The starting design is a 68-residue helical minibinder that sits against the strands and neighbouring loops of its target, a DUF3224 family protein from Pseudonocardiaceae.

Target sequence: MTTHATAAVEMKSWTEHTWDGRPHEEVTGPKQTTGTMTTTYTGDLEGTGELRFLMAYPDDESCDSVGHEVVTGVLAGREGTLVLRHVGDYRDGVARAEVTVVSAGGGLSGLRGTGRITWRHGEPGRFELDHAF

Starting binder sequence: QKEVIRRFRRLSPFGRLLLSSITGNYVKAEGFDVDVDEIVDDYLQYTDSVGSKDYIKEAIRAILKYMQ

Computed backbone of the complex, before any changes:
């Protein structure tokens, strides 16, 4: 049995550079980047996150992404940490990621789940997770 | 929407999404007669991964046009 959780996700900061250290904006065409993002979650998940990611751009308009995000906060009345594995892409103005809980600690020990995060232009991100303990 | 997105292609996808959100908040508060320089300054509080303020201003103007 799983429980469905939803939350809004806000980006609070980010960095993104090519592997040789140039800011994303200085390089056009196919490239690979790495970076960080910090986030806040409000809703069924309340907390803050730090994401480290890798991006692969076949062109200037789209990319594929992987990353891990450590979230510290409260879910289902339990305070703790969780690590979300992100696998996603950005295409046609939509960033989306499938997320999987790959570890959890504190009051969230034993948490399992899968879900998604979707970002669209002009809207905060939307987090959804089907989870169990 | 695709045409607006192509005008931003030097910005990181994260930058594009964030700038749209910030611009939208200004429009909600002030209407479409917003201070573009103020939006740029607010956006720059989130990241040091920017190449040009002029490019950011152009992106904001495109977002405003899209929203109208």

Every structure and every change in binding described here is a prediction, not a measurement.

The binder's second helix supplies the middle of the interface. Its Pro13 rests against target Tyr57 and Tyr90, its Phe14 lies among target Met11, Trp14, Met37, Phe53 and Met55, and its Leu17 meets target Tyr90 and the stretch from Trp119 to His121. From the first helix, binder Arg6 forms a salt bridge with target Glu61. In the third, binder Tyr46 makes a backbone-to-backbone hydrogen bond with target Trp14. Each trial edits the current lead, which at the outset is this design.

Q: What does T47F do, in the loop after the binder's third helix?

A: The variant is predicted to bind more weakly. Binder Thr47 lies against target Trp14 and hydrogen-bonds to its backbone. Phenylalanine is much larger and has no hydroxyl, which may explain the loss, but the variant cannot be placed reliably on the target, so its contacts are unknown. The edit is dropped.

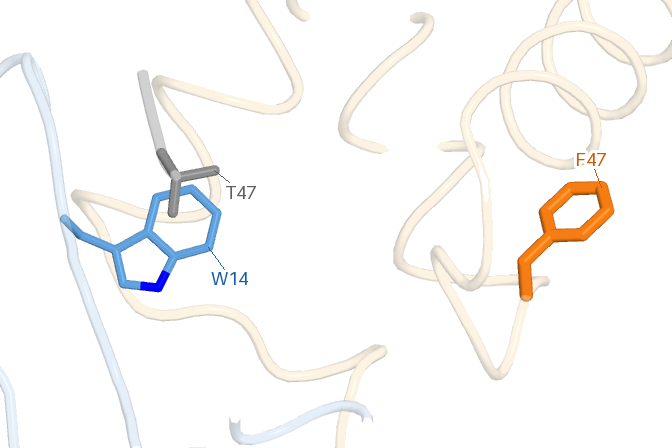
T47F beside target Trp14, with the variant laid onto the earlier pose, the old side chain in gray, the new one in orange and the target residue in blue. Here and below, any dashes link polar atoms that lie close in one sampled model; the description keeps to bonds found in a majority of the models.

Q: How does the pair R16V/L17Y fare in the second helix?

A: Predicted binding is about the same, and the current lead stands. Binder Arg16 touches target Tyr90 and hydrogen-bonds to the backbone of Asp60, whereas valine only grazes target His121. Binder Tyr17 keeps leucine's contact with target Trp119 and adds Met11, but gives up Tyr90, Arg120 and His121. The edits could each be neutral or could cancel out.

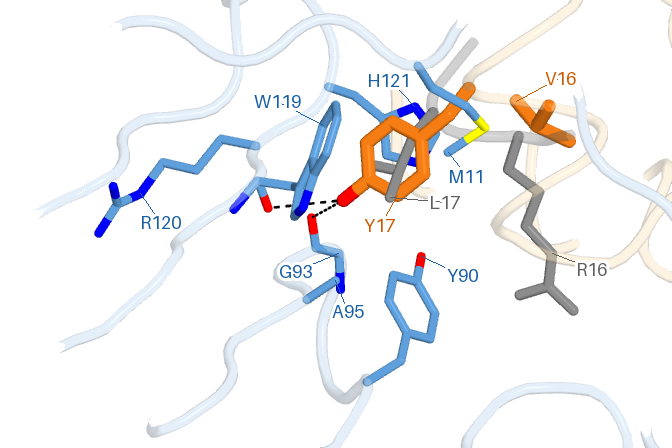
R16V/L17Y among target Met11, Tyr90, Trp119, Arg120 and His121.

Q: What follows from P13M/G15I, near the start of that helix?

A: This pair is predicted to bind more weakly and is set aside. Binder Pro13 fits against two target tyrosines, and Gly15 just brushes target Trp14. Losing the rigid ring or crowding the glycine's place could disturb the fit, but the variant's position is too uncertain to tell which.

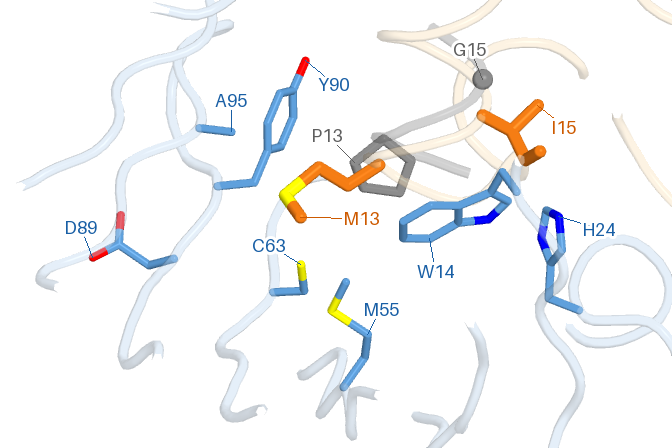
P13M/G15I with target Trp14, His24, Met55, Cys63 and Tyr90.

Q: What about D48H, in the loop beyond the third helix?

A: It leaves predicted binding essentially unchanged. Binder Asp48 hardly reaches target Thr15, while histidine settles against it. Elsewhere, binder Phe8 gains contact with target His121, and binder Thr47 loses its hydrogen bond to target Trp14. Gains and losses may balance, and aspartate stays.

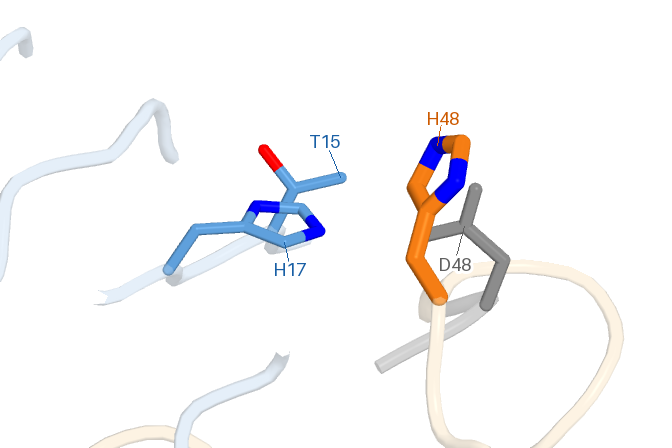
D48H next to target Thr15 and His17.

Q: What happens with R16K/T47F, one edit in a helix and one in a loop?

A: The prediction is that it binds more weakly, so neither edit is kept. The original residues hydrogen-bond to the target backbone at Asp60 and Trp14, and no dependable structure shows what their replacements do. T47F is unfavorable alone and could account for the result, so we learn little about lysine.

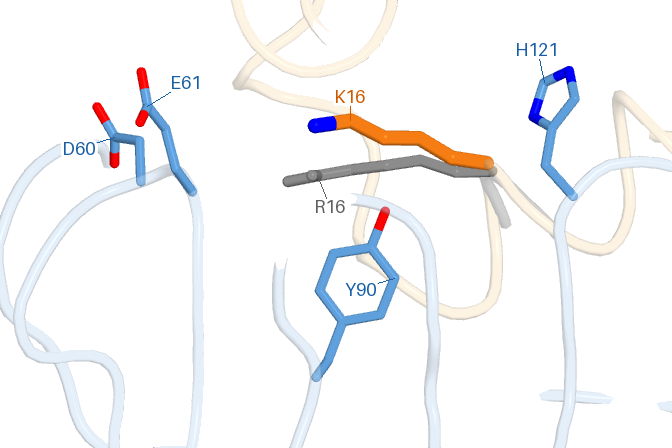
R16K near target Asp60, Glu61, Tyr90 and His121.

Q: How does the second helix respond to R16L?

A: The design is predicted to bind far more tightly and becomes the current lead. Leucine gives up arginine's contacts with target Asp60 and Tyr90 and lies against His121. Nearby, binder Leu17 gains target Met11, and binder Leu18 and Tyr46 gain target Ser13, although binder Ser12 and Phe14 lose some contacts.

A plausible reading is that this spot suits a nonpolar side chain long enough to reach the histidine ring, with no charge to strip of water. The shorter valine scarcely reaches it, though that variant also carries L17Y.

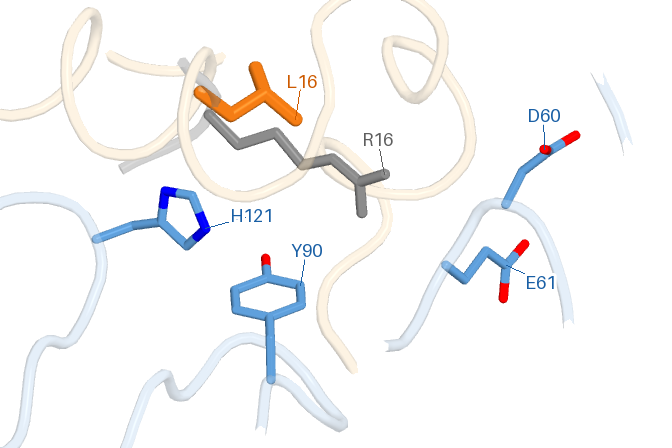
R16L near target Asp60, Glu61, Tyr90 and His121.

Q: What is the effect of R6E/V50Y, in the first helix and the loop after the third?

A: Together they give a design predicted to bind more weakly, and both are dropped. Binder Glu6 loses arginine's salt bridge to target Glu61 and finds no lasting partner, as one might expect of an acid near another acid. Binder Val50 rests on target Pro23 and Glu25, while tyrosine only skims Glu25. Either loss could be responsible.

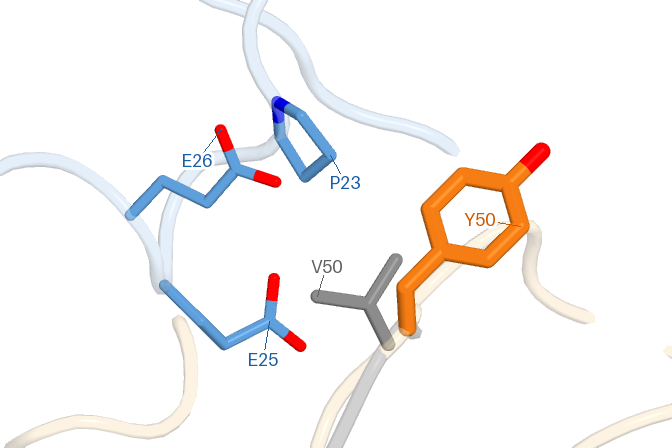
V50Y beside target Pro23, Glu25 and Glu26.

Q: Farther along the second helix, what does S20L do?

A: With leucine here, the binder is predicted to bind more weakly. Binder Ser20 both touches target His121 and hydrogen-bonds to it, and leucine keeps only the touch. Binder Ser12 and Phe14 regain contact with target Trp14 and Met11, respectively, but that apparently does not make up for the missing hydroxyl. Serine stays.

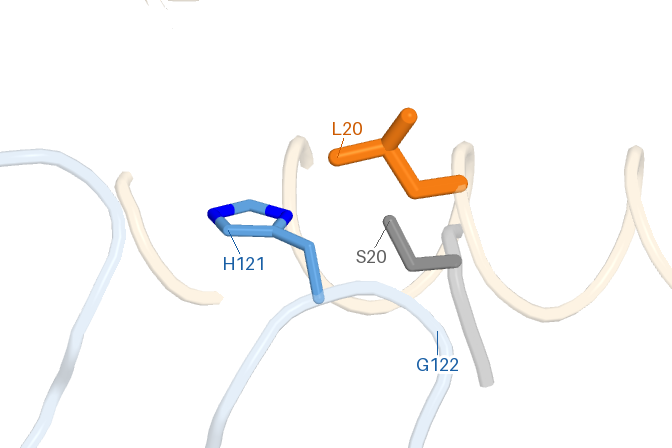
S20L with target His121 and Gly122.

Q: And S21W, one position along?

A: This variant is predicted to bind more weakly and is not kept. Binder Ser21 makes only glancing contact with target Glu10 and Met11. Tryptophan instead lies on the target loop at Glu123 and Pro124, while binder Leu17 loses target Met11 and Tyr90, and binder Leu18 loses target Ser13. Despite some gains elsewhere, the large ring may unsettle its own helix's fit.

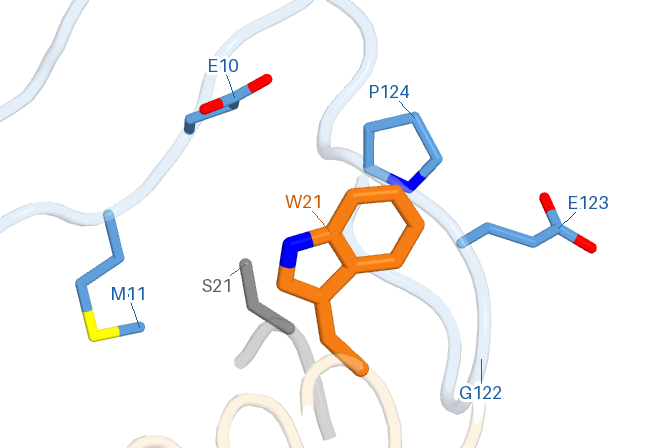
S21W among target Glu10, Met11, Glu123 and Pro124.

Q: What comes of Q1M, at the binder's amino terminus?

A: It is predicted to bind more tightly, and Q1M joins R16L in the current lead. Glutamine has no consistent partner, whereas methionine reaches target His121. Binder Ile5 also gains target Glu61, and binder Ser20 adds a hydrogen bond to the backbone of target Gly122. The flexible, nonpolar side chain probably helps enclose the histidine.

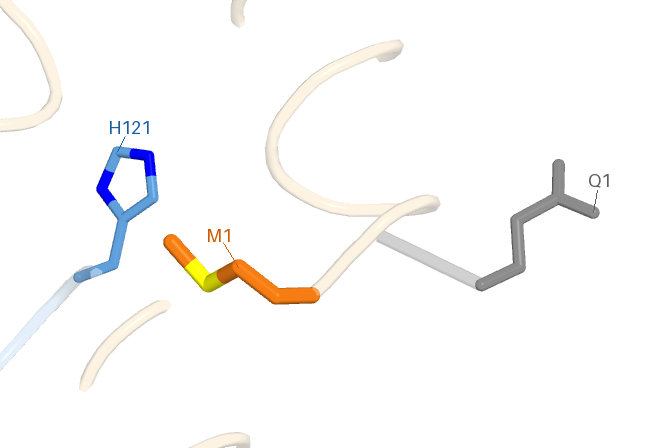
Q1M beside target His121, with the old binder laid onto the new pose.

Q: Back in the second helix, how does S21Q fare?

A: The glutamine variant is predicted to bind more tightly and is carried forward. Where serine falls just short, binder Gln21 lies against target Glu10 and Met11 and hydrogen-bonds to the Met11 backbone. Binder Leu17 meanwhile trades target Met11 for Arg120. Glutamine seems to combine the length to reach this strand with an amide that can pair with it.

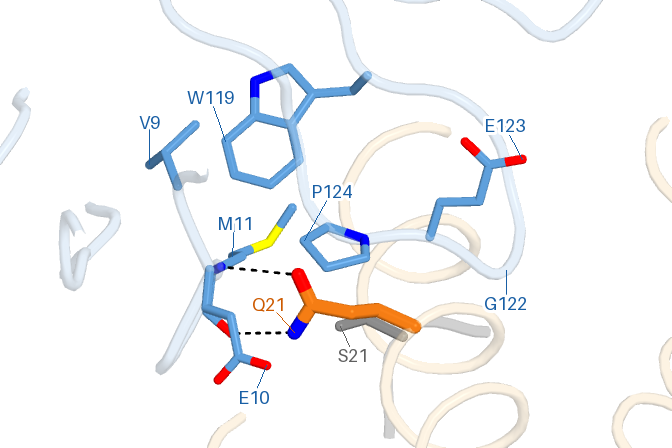
S21Q among target Val9, Glu10, Met11, Trp119 and Gly122.

Q: What does L18D do in the same helix?

A: The result is predicted to bind far more weakly, so leucine stays. Binder Leu18 covers target Met11 and Ser13. Aspartate still touches Met11 and even hydrogen-bonds to target Trp14, but binder Phe14, Leu17 and Gln21 lose target Ala95, Arg120 and Met11, respectively, while other contacts form. The likely cost is burying a charge in largely nonpolar surroundings, which a new hydrogen bond need not repay.

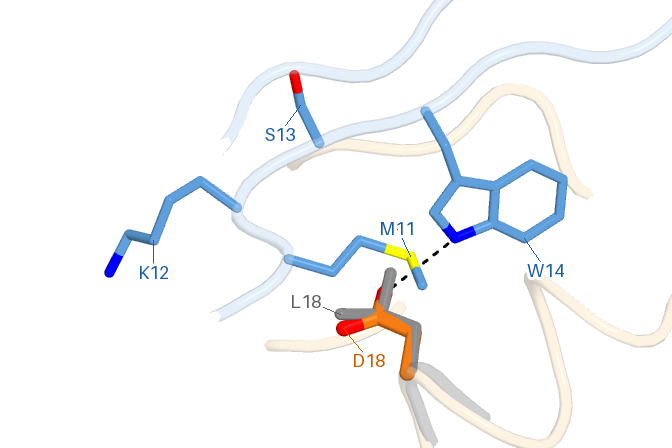
L18D against target Met11, Lys12, Ser13 and Trp14.

Q: How does Y46R/G51L fare, in the third helix and the loop that follows?

A: The pair is predicted to bind more tightly, and both edits enter the current lead. Binder Arg46 keeps tyrosine's contacts with target Lys12 and Ser13 and its backbone bond to Trp14, though it puts a positive charge near that lysine. Binder Leu51 replaces glycine's backbone hydrogen bond to target Glu25 with packing against the same residue.

Elsewhere, binder Arg9 loses target Glu61, and binder Asp48 loses a hydrogen bond to target Glu16. These contacts do not clearly explain the gain, and neither edit can be credited alone.

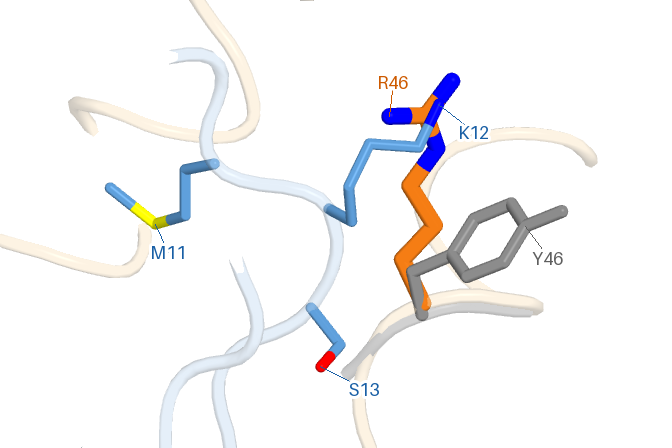
Y46R beside target Met11, Lys12 and Ser13.

Q: What is the effect of S20T in the second helix?

A: The two designs are predicted to bind about equally well. Like serine, threonine touches target His121 and hydrogen-bonds both to it and to the Gly122 backbone. Taken with S20L, this suggests that the hydroxyl matters and an added methyl group makes little difference. The current lead keeps serine.

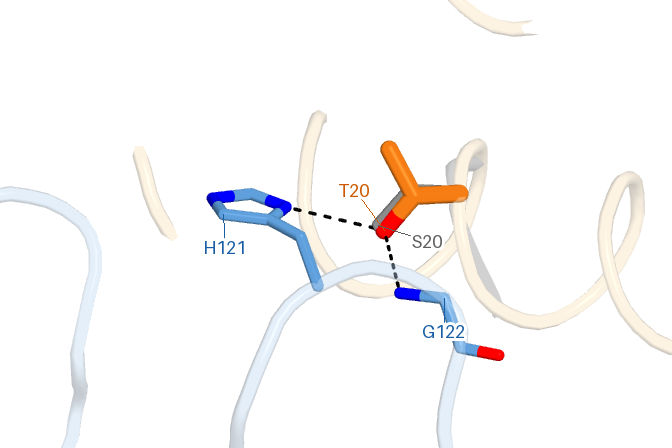
S20T with target His121 and Gly122.

Q: What happens with D48N, in the loop after the third helix?

A: Predicted binding holds roughly level, and the edit is not taken up. In the current lead, binder Asp48 rests on target Thr15 and hydrogen-bonds to His17. Asparagine does both and adds a bond to the backbone of target Glu16, but binder Ser12 and Thr47 lose theirs to target Trp14. As with histidine, the negative charge appears dispensable.

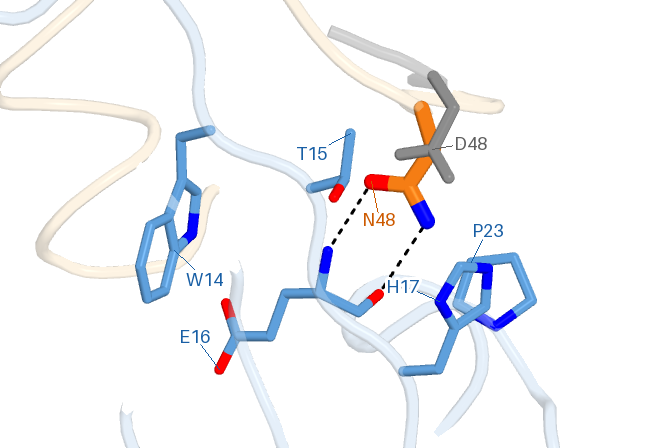
D48N among target Trp14, Thr15, Glu16 and His17.

Q: How does the second helix respond to Q21I?

A: Isoleucine gives a design predicted to bind more weakly, so glutamine stays. The new side chain meets target Trp119 instead of Glu10 and Met11, and cannot hydrogen-bond to the strand. Binder Arg6 also loses its salt bridge to target Glu61, and binder Ser12 its bond to target Trp14. As with tryptophan, nonpolar bulk seems a poor match for this position.

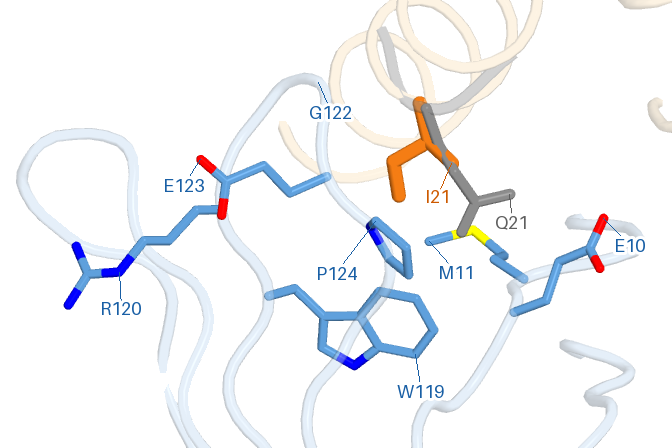
Q21I among target Glu10, Met11, Trp119 and Gly122.

The best design overall carries Q1M/R16L/S21Q/Y46R/G51L. It is predicted to bind far more tightly than the start, and its interface is modelled with confidence.

Its sequence: MKEVIRRFRRLSPFGLLLLSQITGNYVKAEGFDVDVDEIVDDYLQRTDSVLSKDYIKEAIRAILKYMQ

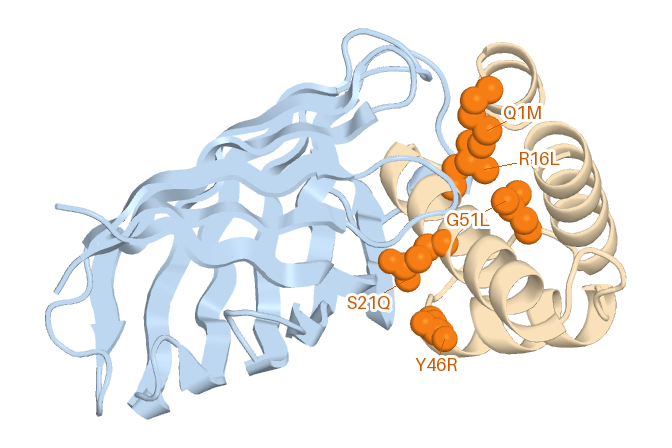
The whole final complex, with the target in pale blue, the binder in pale orange and the side chains that differ from the start as orange spheres.

What, then, does this target want from a binder? The predictions favor a nonpolar face on the second helix. Binder Pro13 sits against target Tyr57 and Tyr90, and binder Phe14 occupies the patch around target Trp14, Met37, Phe53 and Met55, although no trial tests either position alone. Binder Leu17 spans target Tyr90 and Trp119, and binder Leu18 covers target Met11 and Ser13. Around target His121, the favored arrangement is leucine at binder position 16, methionine at 1 and a small hydroxyl side chain, serine or threonine, at 20. At binder position 21, glutamine does best of those tried, reaching the backbone of target Met11.

At the edges, the favored design keeps the salt bridge from binder Arg6 to target Glu61, the hydrogen bonds from binder positions 46 and 47 to the backbone of target Trp14, and binder Val50 against target Pro23. Binder Arg46 and Leu51 are supported only as a pair, while position 48 tolerates aspartate, asparagine or histidine. In the binder, the predictions argue most strongly against aspartate at 18, and also against leucine at 20, bulky nonpolar residues at 21, phenylalanine at 47 and the pairs P13M/G15I and R6E/V50Y.